Researcher: The surface this minibinder covers is a largely hydrophobic helical face of Replication factor A protein 3 from Pucciniales, with charged residues around its edge.

The target sequence is MDAPTPRINSSMLPNYIGRVVRISGKLISLQTEAVIESTDGGQITVIVAPNSLIGSDTFLEIIGKVESDNTIREMDTCNFGENYDLQLAQAVVEITNNPMFVSKQHPCFDLS

The starting binder, our first template, is SKILNEMRDVLGPEIFERLITNPEAAQILLKDFGLDGVDLENMSPEERRKAVKEKFEELEKLQ

Folding the sequences together gives this model.
């Protein structure tokens, strides 16, 4: 019944400042902060949480709060190994955020 | 299914077919449309295509 956490990419970050989102990507670097390449090819800076799981795998999904147009604060991370298909992840982002399909994503939310 | 045909038009046939037969991606797609409750991991690609099609046909009956 609850609406899912929005699944977005780097180009959408400015529209989601202050919100919790899901972003899939490829780990580019990990220093004090992490940098990931999102499904649209854009780079996102990740403010890493204590005891973060970032760094285990090349591909990952971050659940985090958007802090700016290029930065998210990590809340949780799922590692996907070395063979994750970012092209398909981008396809899901495109479908689920396309206005053509948005009204169809919630059961019984529009009974008209 | 009209919804699936529209998705195919947006994504192109190659990406669309991969989306609905990939167990992880198809499961996410179903979940985002409120159509959860199908275990796709133990299916063949053809079984996944059928299951996804059936779920979106169920959704269309509610509209």
């Amino acid at each position: 019944m609850d609406a899912p956490t929005p699944r977005i990419n780097s180009s959408m970050l400015p529209n989601y400042i202050g919100r919790v989102v899901r972003i899939s990507g490829k780990l580019i670097s990990l220093q004090t902060e992490a940098v990931i390449e999102s499904t649209d090819g854009g780079q996102i800076t990740v403010i890493v949480a204590p005891n973060s799981l970032i760094g285990s795998d090349t591909f990952l999904e971050i659940i985090g709060k958007v802090e700016s147009d290029n930065t998210i604060r990590e809340m949780d991370t799922c590692n996907f190994g070395e063979n994750y298909d970012l092209q398909l992840a981008q396809a899901v982002v495109e479908i689920t955020n396309n206005p053509m399909f948005v009204s169809k994503q919630h059961p019984c939310f529009d009974l008209s | 299914s009209k919804i699936l045909n529209e998705m195919r038009d947006v994504l192109g046939p190659e990406i669309f077919e991969r989306l609905i037969t990939n167990p992880e991606a198809a499961q996410i797609l179903l979940k985002d449309f409120g159509l959860d409750g199908v275990d796709l991991e133990n299916m063949s690609p053809e079984e996944r295509r059928k299951a996804v099609k059936e779920k979106f046909e169920e959704l269309e009956k509610l509209q």

Modeller: All structures here are computed, as is every verdict on whether binding rises, falls or holds. The binder's Ile3, Met7, Val10, Leu11 and Phe33 gather around the target's Ile95 and Phe101, while its Arg18 forms a salt bridge with target Asp85.

Researcher: Which way does affinity move with threonine in place of binder Ile15, glycine in place of Ile28 and phenylalanine in place of Asp32?

Modeller: It is predicted to stay about level, so the template stands. In helix 2, Thr15 hydrogen-bonds to target Gln87 where isoleucine packed. In helix 3, Gly28 loses target Arg7, while Phe32 keeps Thr96 and adds Val102 and Gln105. Gains and losses may cancel.

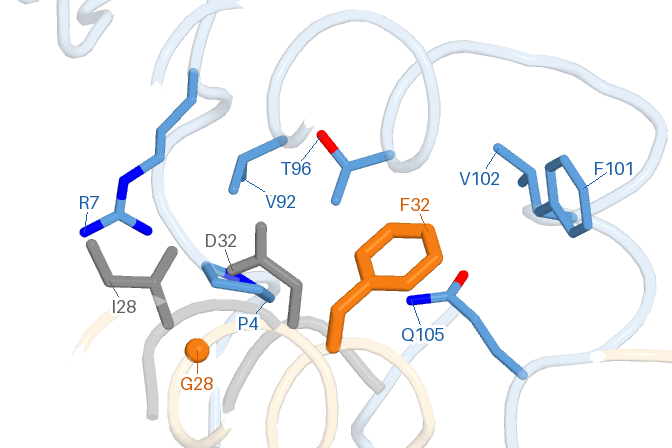
Phenylalanine in place of Asp32 and glycine in place of Ile28 near target Arg7, Thr96 and Gln105, with old side chains gray, new ones orange and target residues blue. Each close-up shows one of several predicted models, with close polar atoms joined by dashes; the description keeps to bonds found in a majority of the models.

Researcher: Does binding survive serine in place of Asp32, alanine in place of Phe33 and isoleucine in place of the loop residue Gly34?

Modeller: No, predicted binding drops sharply, and no reliable pose emerges. Phe33, in helix 3, lay against target Ile95, Phe101, Lys104 and Gln105. Removing that ring is a plausible cause, though the changes cannot be separated.

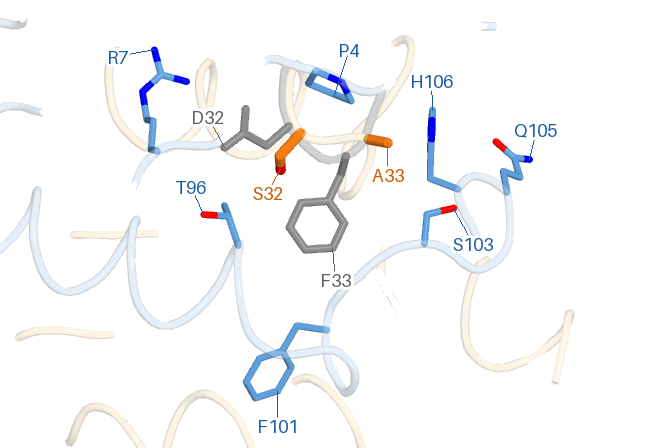
Alanine in place of Phe33 and serine in place of Asp32, with target Thr96, Phe101 and Gln105.

Researcher: Is tyrosine in place of Phe33 an improvement?

Modeller: No, it is a predicted step backward. The ring keeps target Lys104 and Gln105 but loses Ile95 and Phe101, suggesting that a hydroxyl suits this hydrophobic spot poorly.

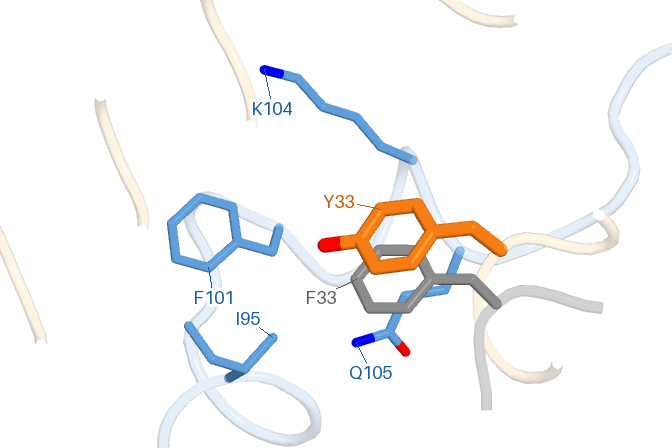
Tyrosine in place of Phe33, with target Ile95, Phe101, Lys104 and Gln105.

Researcher: What do you expect from isoleucine in place of Glu6, phenylalanine in place of Met7 and proline in place of Phe33?

Modeller: Binding is likely much impaired, and the binder cannot be placed with confidence. Glu6 and Met7, in helix 1, both touched target Phe101, as did Phe33. Proline removes the aromatic ring and may distort helix 3, but any of these changes could contribute.

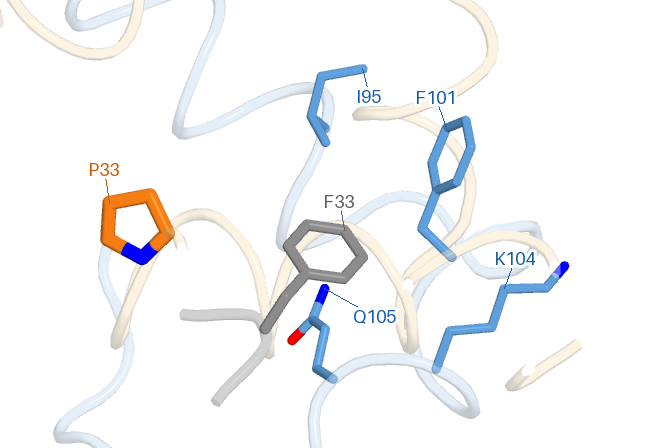
Proline in place of Phe33, overlaid on the template's pose, with target Ile95 and Phe101.

Researcher: Where does affinity go with glutamate in place of Ile3, arginine in place of Glu6 and phenylalanine in place of Leu11?

Modeller: Steeply downward in the prediction, with no trustworthy pose. Ile3 lay against target Phe101 and Lys104, and Leu11 against Ala91 and Ile95. Added charge or bulk may spoil this face of helix 1.

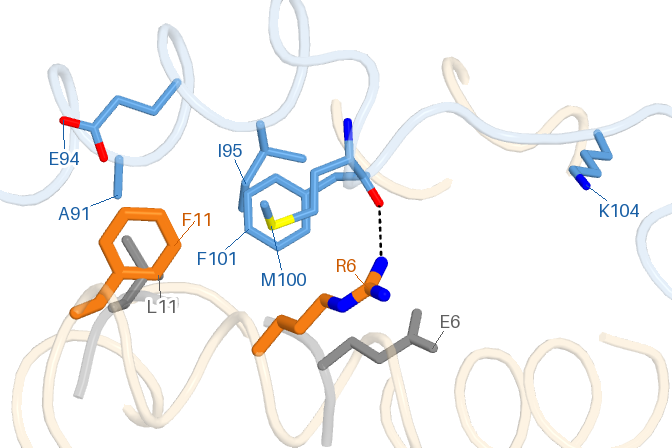
Phenylalanine in place of Leu11 and arginine in place of Glu6, with target Ala91, Ile95 and Lys104.

Researcher: Does binding hold with phenylalanine in place of Leu59?

Modeller: Yes, it is predicted to be about the same. In helix 4, leucine only grazed target Lys104. The ring rests against it, for no evident gain, so the template stays.

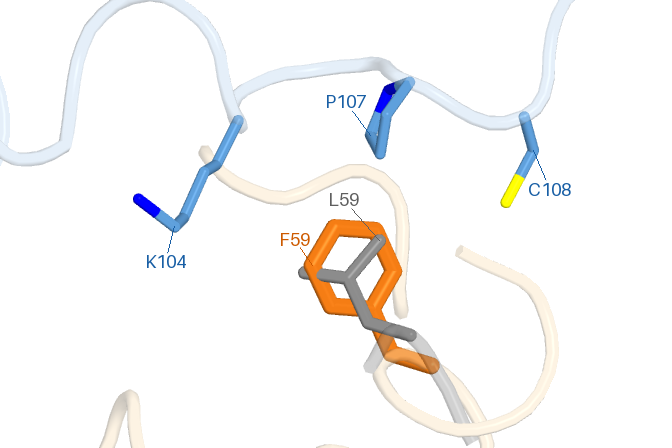
Phenylalanine in place of Leu59, with target Lys104, Pro107 and Cys108.

Researcher: Does aspartate in place of Leu11 improve on the template?

Modeller: No, it is predicted to be far worse, with no dependable pose. Leucine covered target Ala91 and Ile95, where a short, charged side chain would probably shed water without finding a partner.

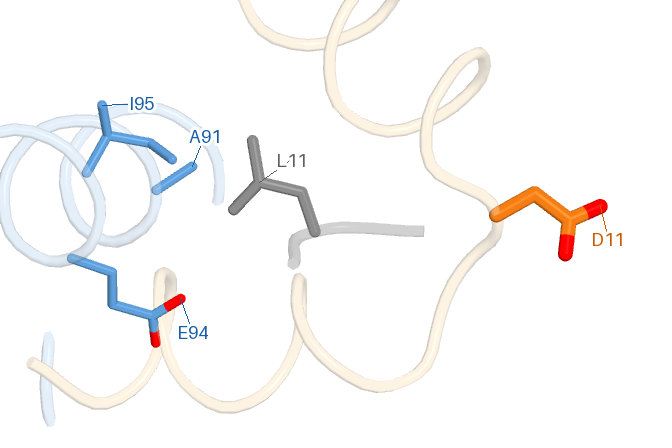
Aspartate in place of Leu11, overlaid on the template's pose, with target Ala91, Glu94 and Ile95.

Researcher: Give me the expected outcome for lysine in place of Glu6.

Modeller: Likely comparable, so we keep the template. The salt bridge with target Lys104 becomes a meeting of like charges, yet packing on Met100 and Phe101 persists. That bridge appears dispensable.

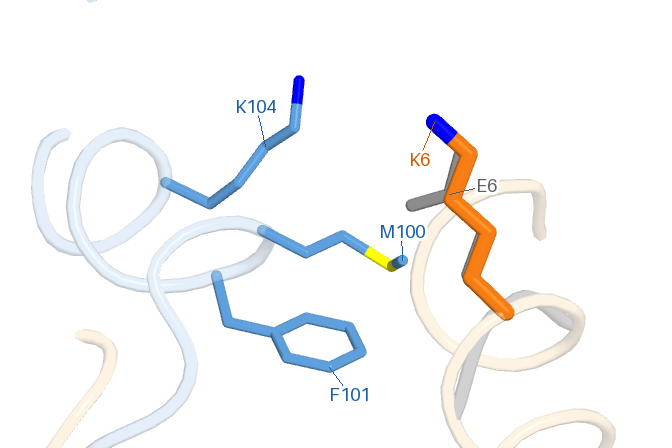
Lysine in place of Glu6, with target Met100, Phe101 and Lys104.

Researcher: How does affinity respond to tyrosine in place of Glu6 and lysine in place of Leu59?

Modeller: It is predicted to fall. Tyr6 keeps target Met100 and Phe101 and hydrogen-bonds to Asn98, while Lys59 touches Asp110. However, the pose shifts and the binder's Ile3 and Phe33 lose target Lys104, which may outweigh the additions.

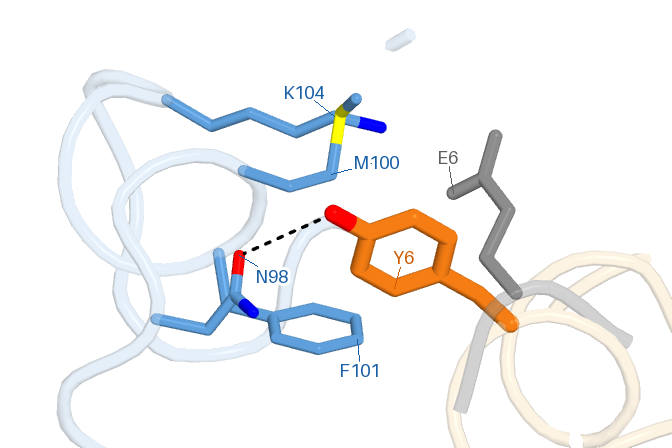
Tyrosine in place of Glu6, with target Asn98, Met100 and Phe101.

Researcher: Does binding withstand leucine in place of Glu6, phenylalanine in place of Val10 and tryptophan in place of Leu11?

Modeller: No, it weakens greatly in the prediction, leaving no credible pose. Val10 and Leu11 already met target Phe101 and Ile95 respectively, so large rings may crowd helix 1 away.

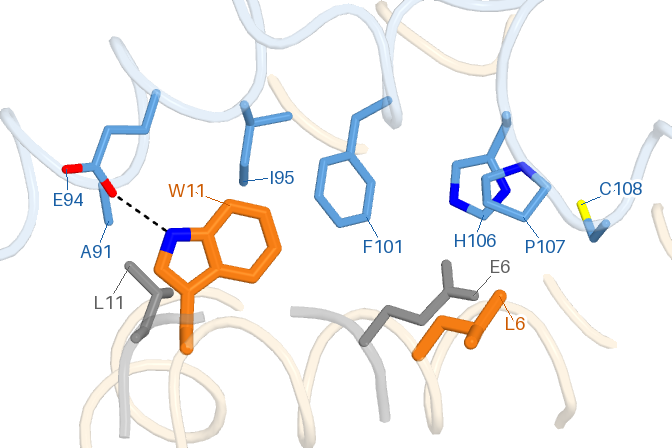
Tryptophan in place of Leu11 and leucine in place of Glu6, with target Ala91, Ile95 and Phe101.

Researcher: Is the mutant with threonine in place of Glu24 and glutamate in place of Asp36 any better?

Modeller: Yes, it is a predicted improvement and becomes the template. Neither old residue had a lasting target contact. Thr24, in helix 3, now lies against target Phe80 and Tyr84, whose rings plausibly prefer its methyl group to a charge. Glu36, in a loop, still has no stable partner, though its share is not isolated.

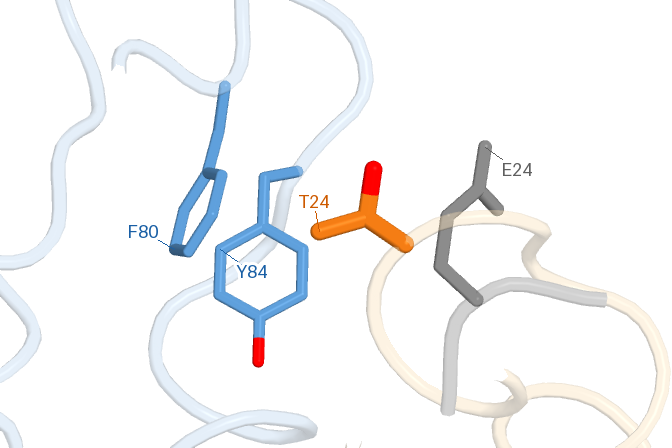
Threonine in place of Glu24, with target Phe80 and Tyr84.

Researcher: What is the forecast for glutamine in place of Asn22 and serine in place of Asp32?

Modeller: Likely similar binding, and neither change is kept. The loop residue Gln22 covers target Leu88 as asparagine did. Asp32 touches target Thr96 and, in this template, salt-bridges to Arg7. Serine offers Arg7 a hydrogen bond instead, perhaps an adequate substitute.

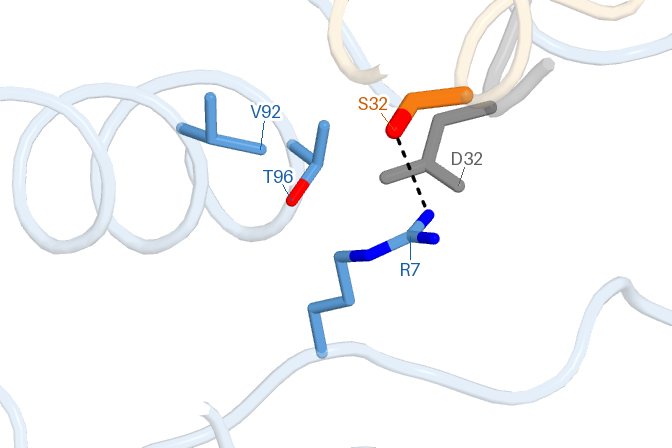
Serine in place of Asp32, with target Arg7, Val92 and Thr96.

Researcher: Which direction does affinity take with methionine in place of Asn22?

Modeller: Downward, by prediction. Methionine retains target Leu88 and adds Asn83 and Tyr84, so the contacts do not explain the loss.

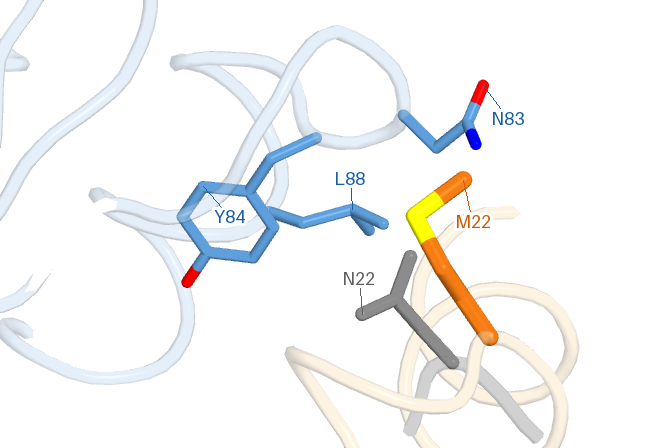
Methionine in place of Asn22, with target Asn83, Tyr84 and Leu88.

Researcher: Does binding stay intact with glutamine in place of Ile28?

Modeller: Yes, and it is predicted to improve, making this the template. Isoleucine touched target Arg7 and Phe80. Glutamine keeps Arg7, trades Phe80 for Val92 and hydrogen-bonds to Tyr84, so its polar tip seems suited to this mixed surface. Binder Leu19 also gains target Ala91 and Val92.

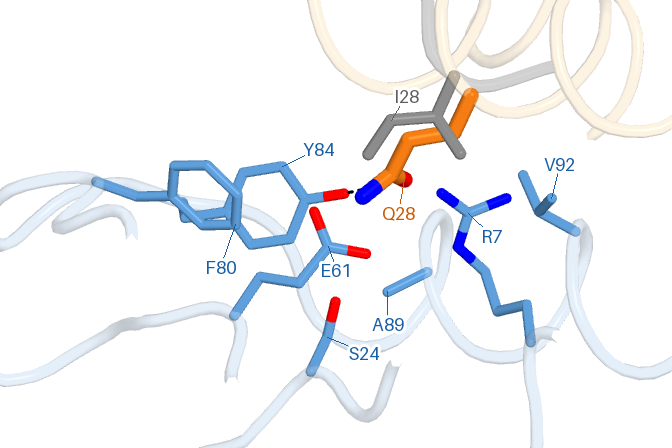
Glutamine in place of Ile28, with target Arg7, Tyr84 and Val92.

Researcher: Do lysine in place of Ile15, glutamate in place of Lys31 and alanine in place of Lys55 make a better mutant?

Modeller: Yes, the prediction improves, and all three enter the template. In helix 3, Lys31 sat near the like-charged target Arg22, whereas Glu31 salt-bridges to target Arg7. Lys15 gives up target Gln87, and Ala55, in helix 4, merely brushes Leu111. The binder's Phe33 and Gly34 gain backbone hydrogen bonds to target His106 and Phe109, though some contacts elsewhere lapse. The charge reversal may help, but no change is tested alone.

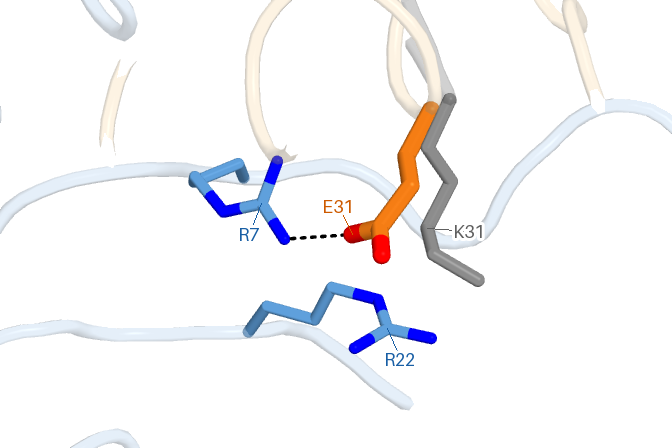
Glutamate in place of Lys31, with target Arg7 and Arg22.

Researcher: What should we expect from glutamate in place of Leu59?

Modeller: Likely much weaker binding. Leucine now packs on target His106, and glutamate loses that contact. The backbone bonds to His106 and Phe109 also vanish, as does binder Leu35's contact with target Leu111. A hydrophobic residue here may steady the target's tail.

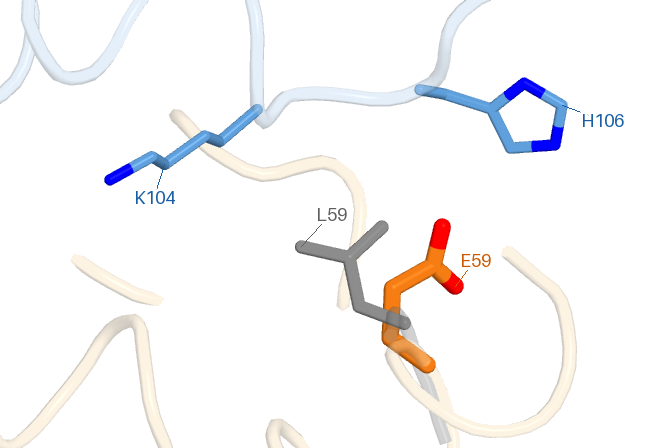
Glutamate in place of Leu59, with target Lys104 and His106.

Researcher: Which way does affinity shift with leucine in place of Ile3, phenylalanine in place of Leu29 and phenylalanine in place of Leu35?

Modeller: It is predicted to decline. Leu3 and the loop's Phe35 keep their partners, and Phe29, in helix 3, presses on target Ile95, which leucine only skimmed. But binder Phe33 loses Ile95 and Gln28 loses target Val92, so extra bulk may displace useful packing.

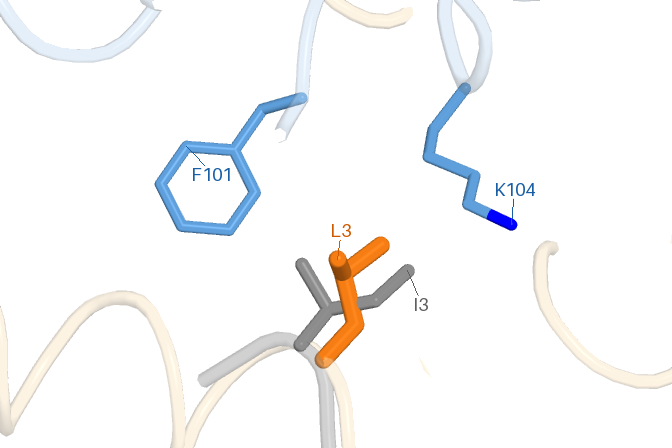
Leucine in place of Ile3, with target Phe101 and Lys104.

Researcher: Is binding preserved with tyrosine in place of Asp32?

Modeller: No, it is predicted to weaken. Tyrosine stays on target Thr96 and reaches Gln105 but abandons Arg7, while binder Leu19 and Ala25 lose helical contacts. Phenylalanine was tolerated in an earlier mutant, before the Arg7 salt bridge appeared, so the cost may depend on the template.

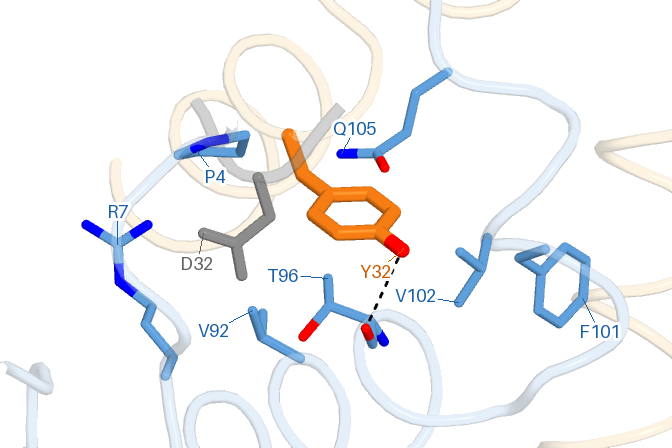
Tyrosine in place of Asp32, with target Arg7, Thr96 and Gln105.

Researcher: Which design comes out best overall?

Modeller: The template carrying Lys15, Thr24, Gln28, Glu31, Glu36 and Ala55. It has a confidently modelled interface and is predicted to bind far better than the start.

Its sequence is SKILNEMRDVLGPEKFERLITNPTAAQQLLEDFGLEGVDLENMSPEERRKAVKEAFEELEKLQ

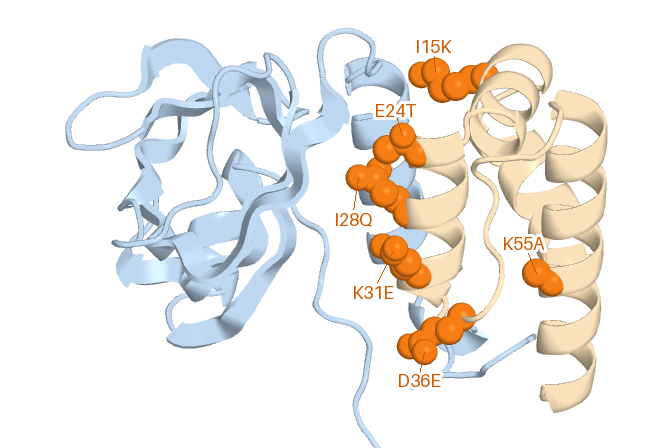
The final complex, with the target pale blue, the binder pale orange and side chains that differ from the start as orange spheres.

Researcher: What does this target want from a binder?

Modeller: The predictions favor a hydrophobic center over target Ile95 and Phe101, formed by binder Phe33 and Leu11 with Ile3, Met7 and Val10. Beside it, they favor a small uncharged residue at binder position 24 against target Phe80 and Tyr84, a hydrogen-bonding glutamine at 28, and acidic residues at 31 and 32 facing target Arg7. Along the target's tail, they favor backbone pairing from binder residues 33, 34 and 36, with leucine at 59 against target His106.

They disfavor acidic residues at binder positions 11 and 59, methionine at 22, tyrosine at 32 or 33, and probably extra bulk in the center. More contacts alone do not ensure better predicted binding.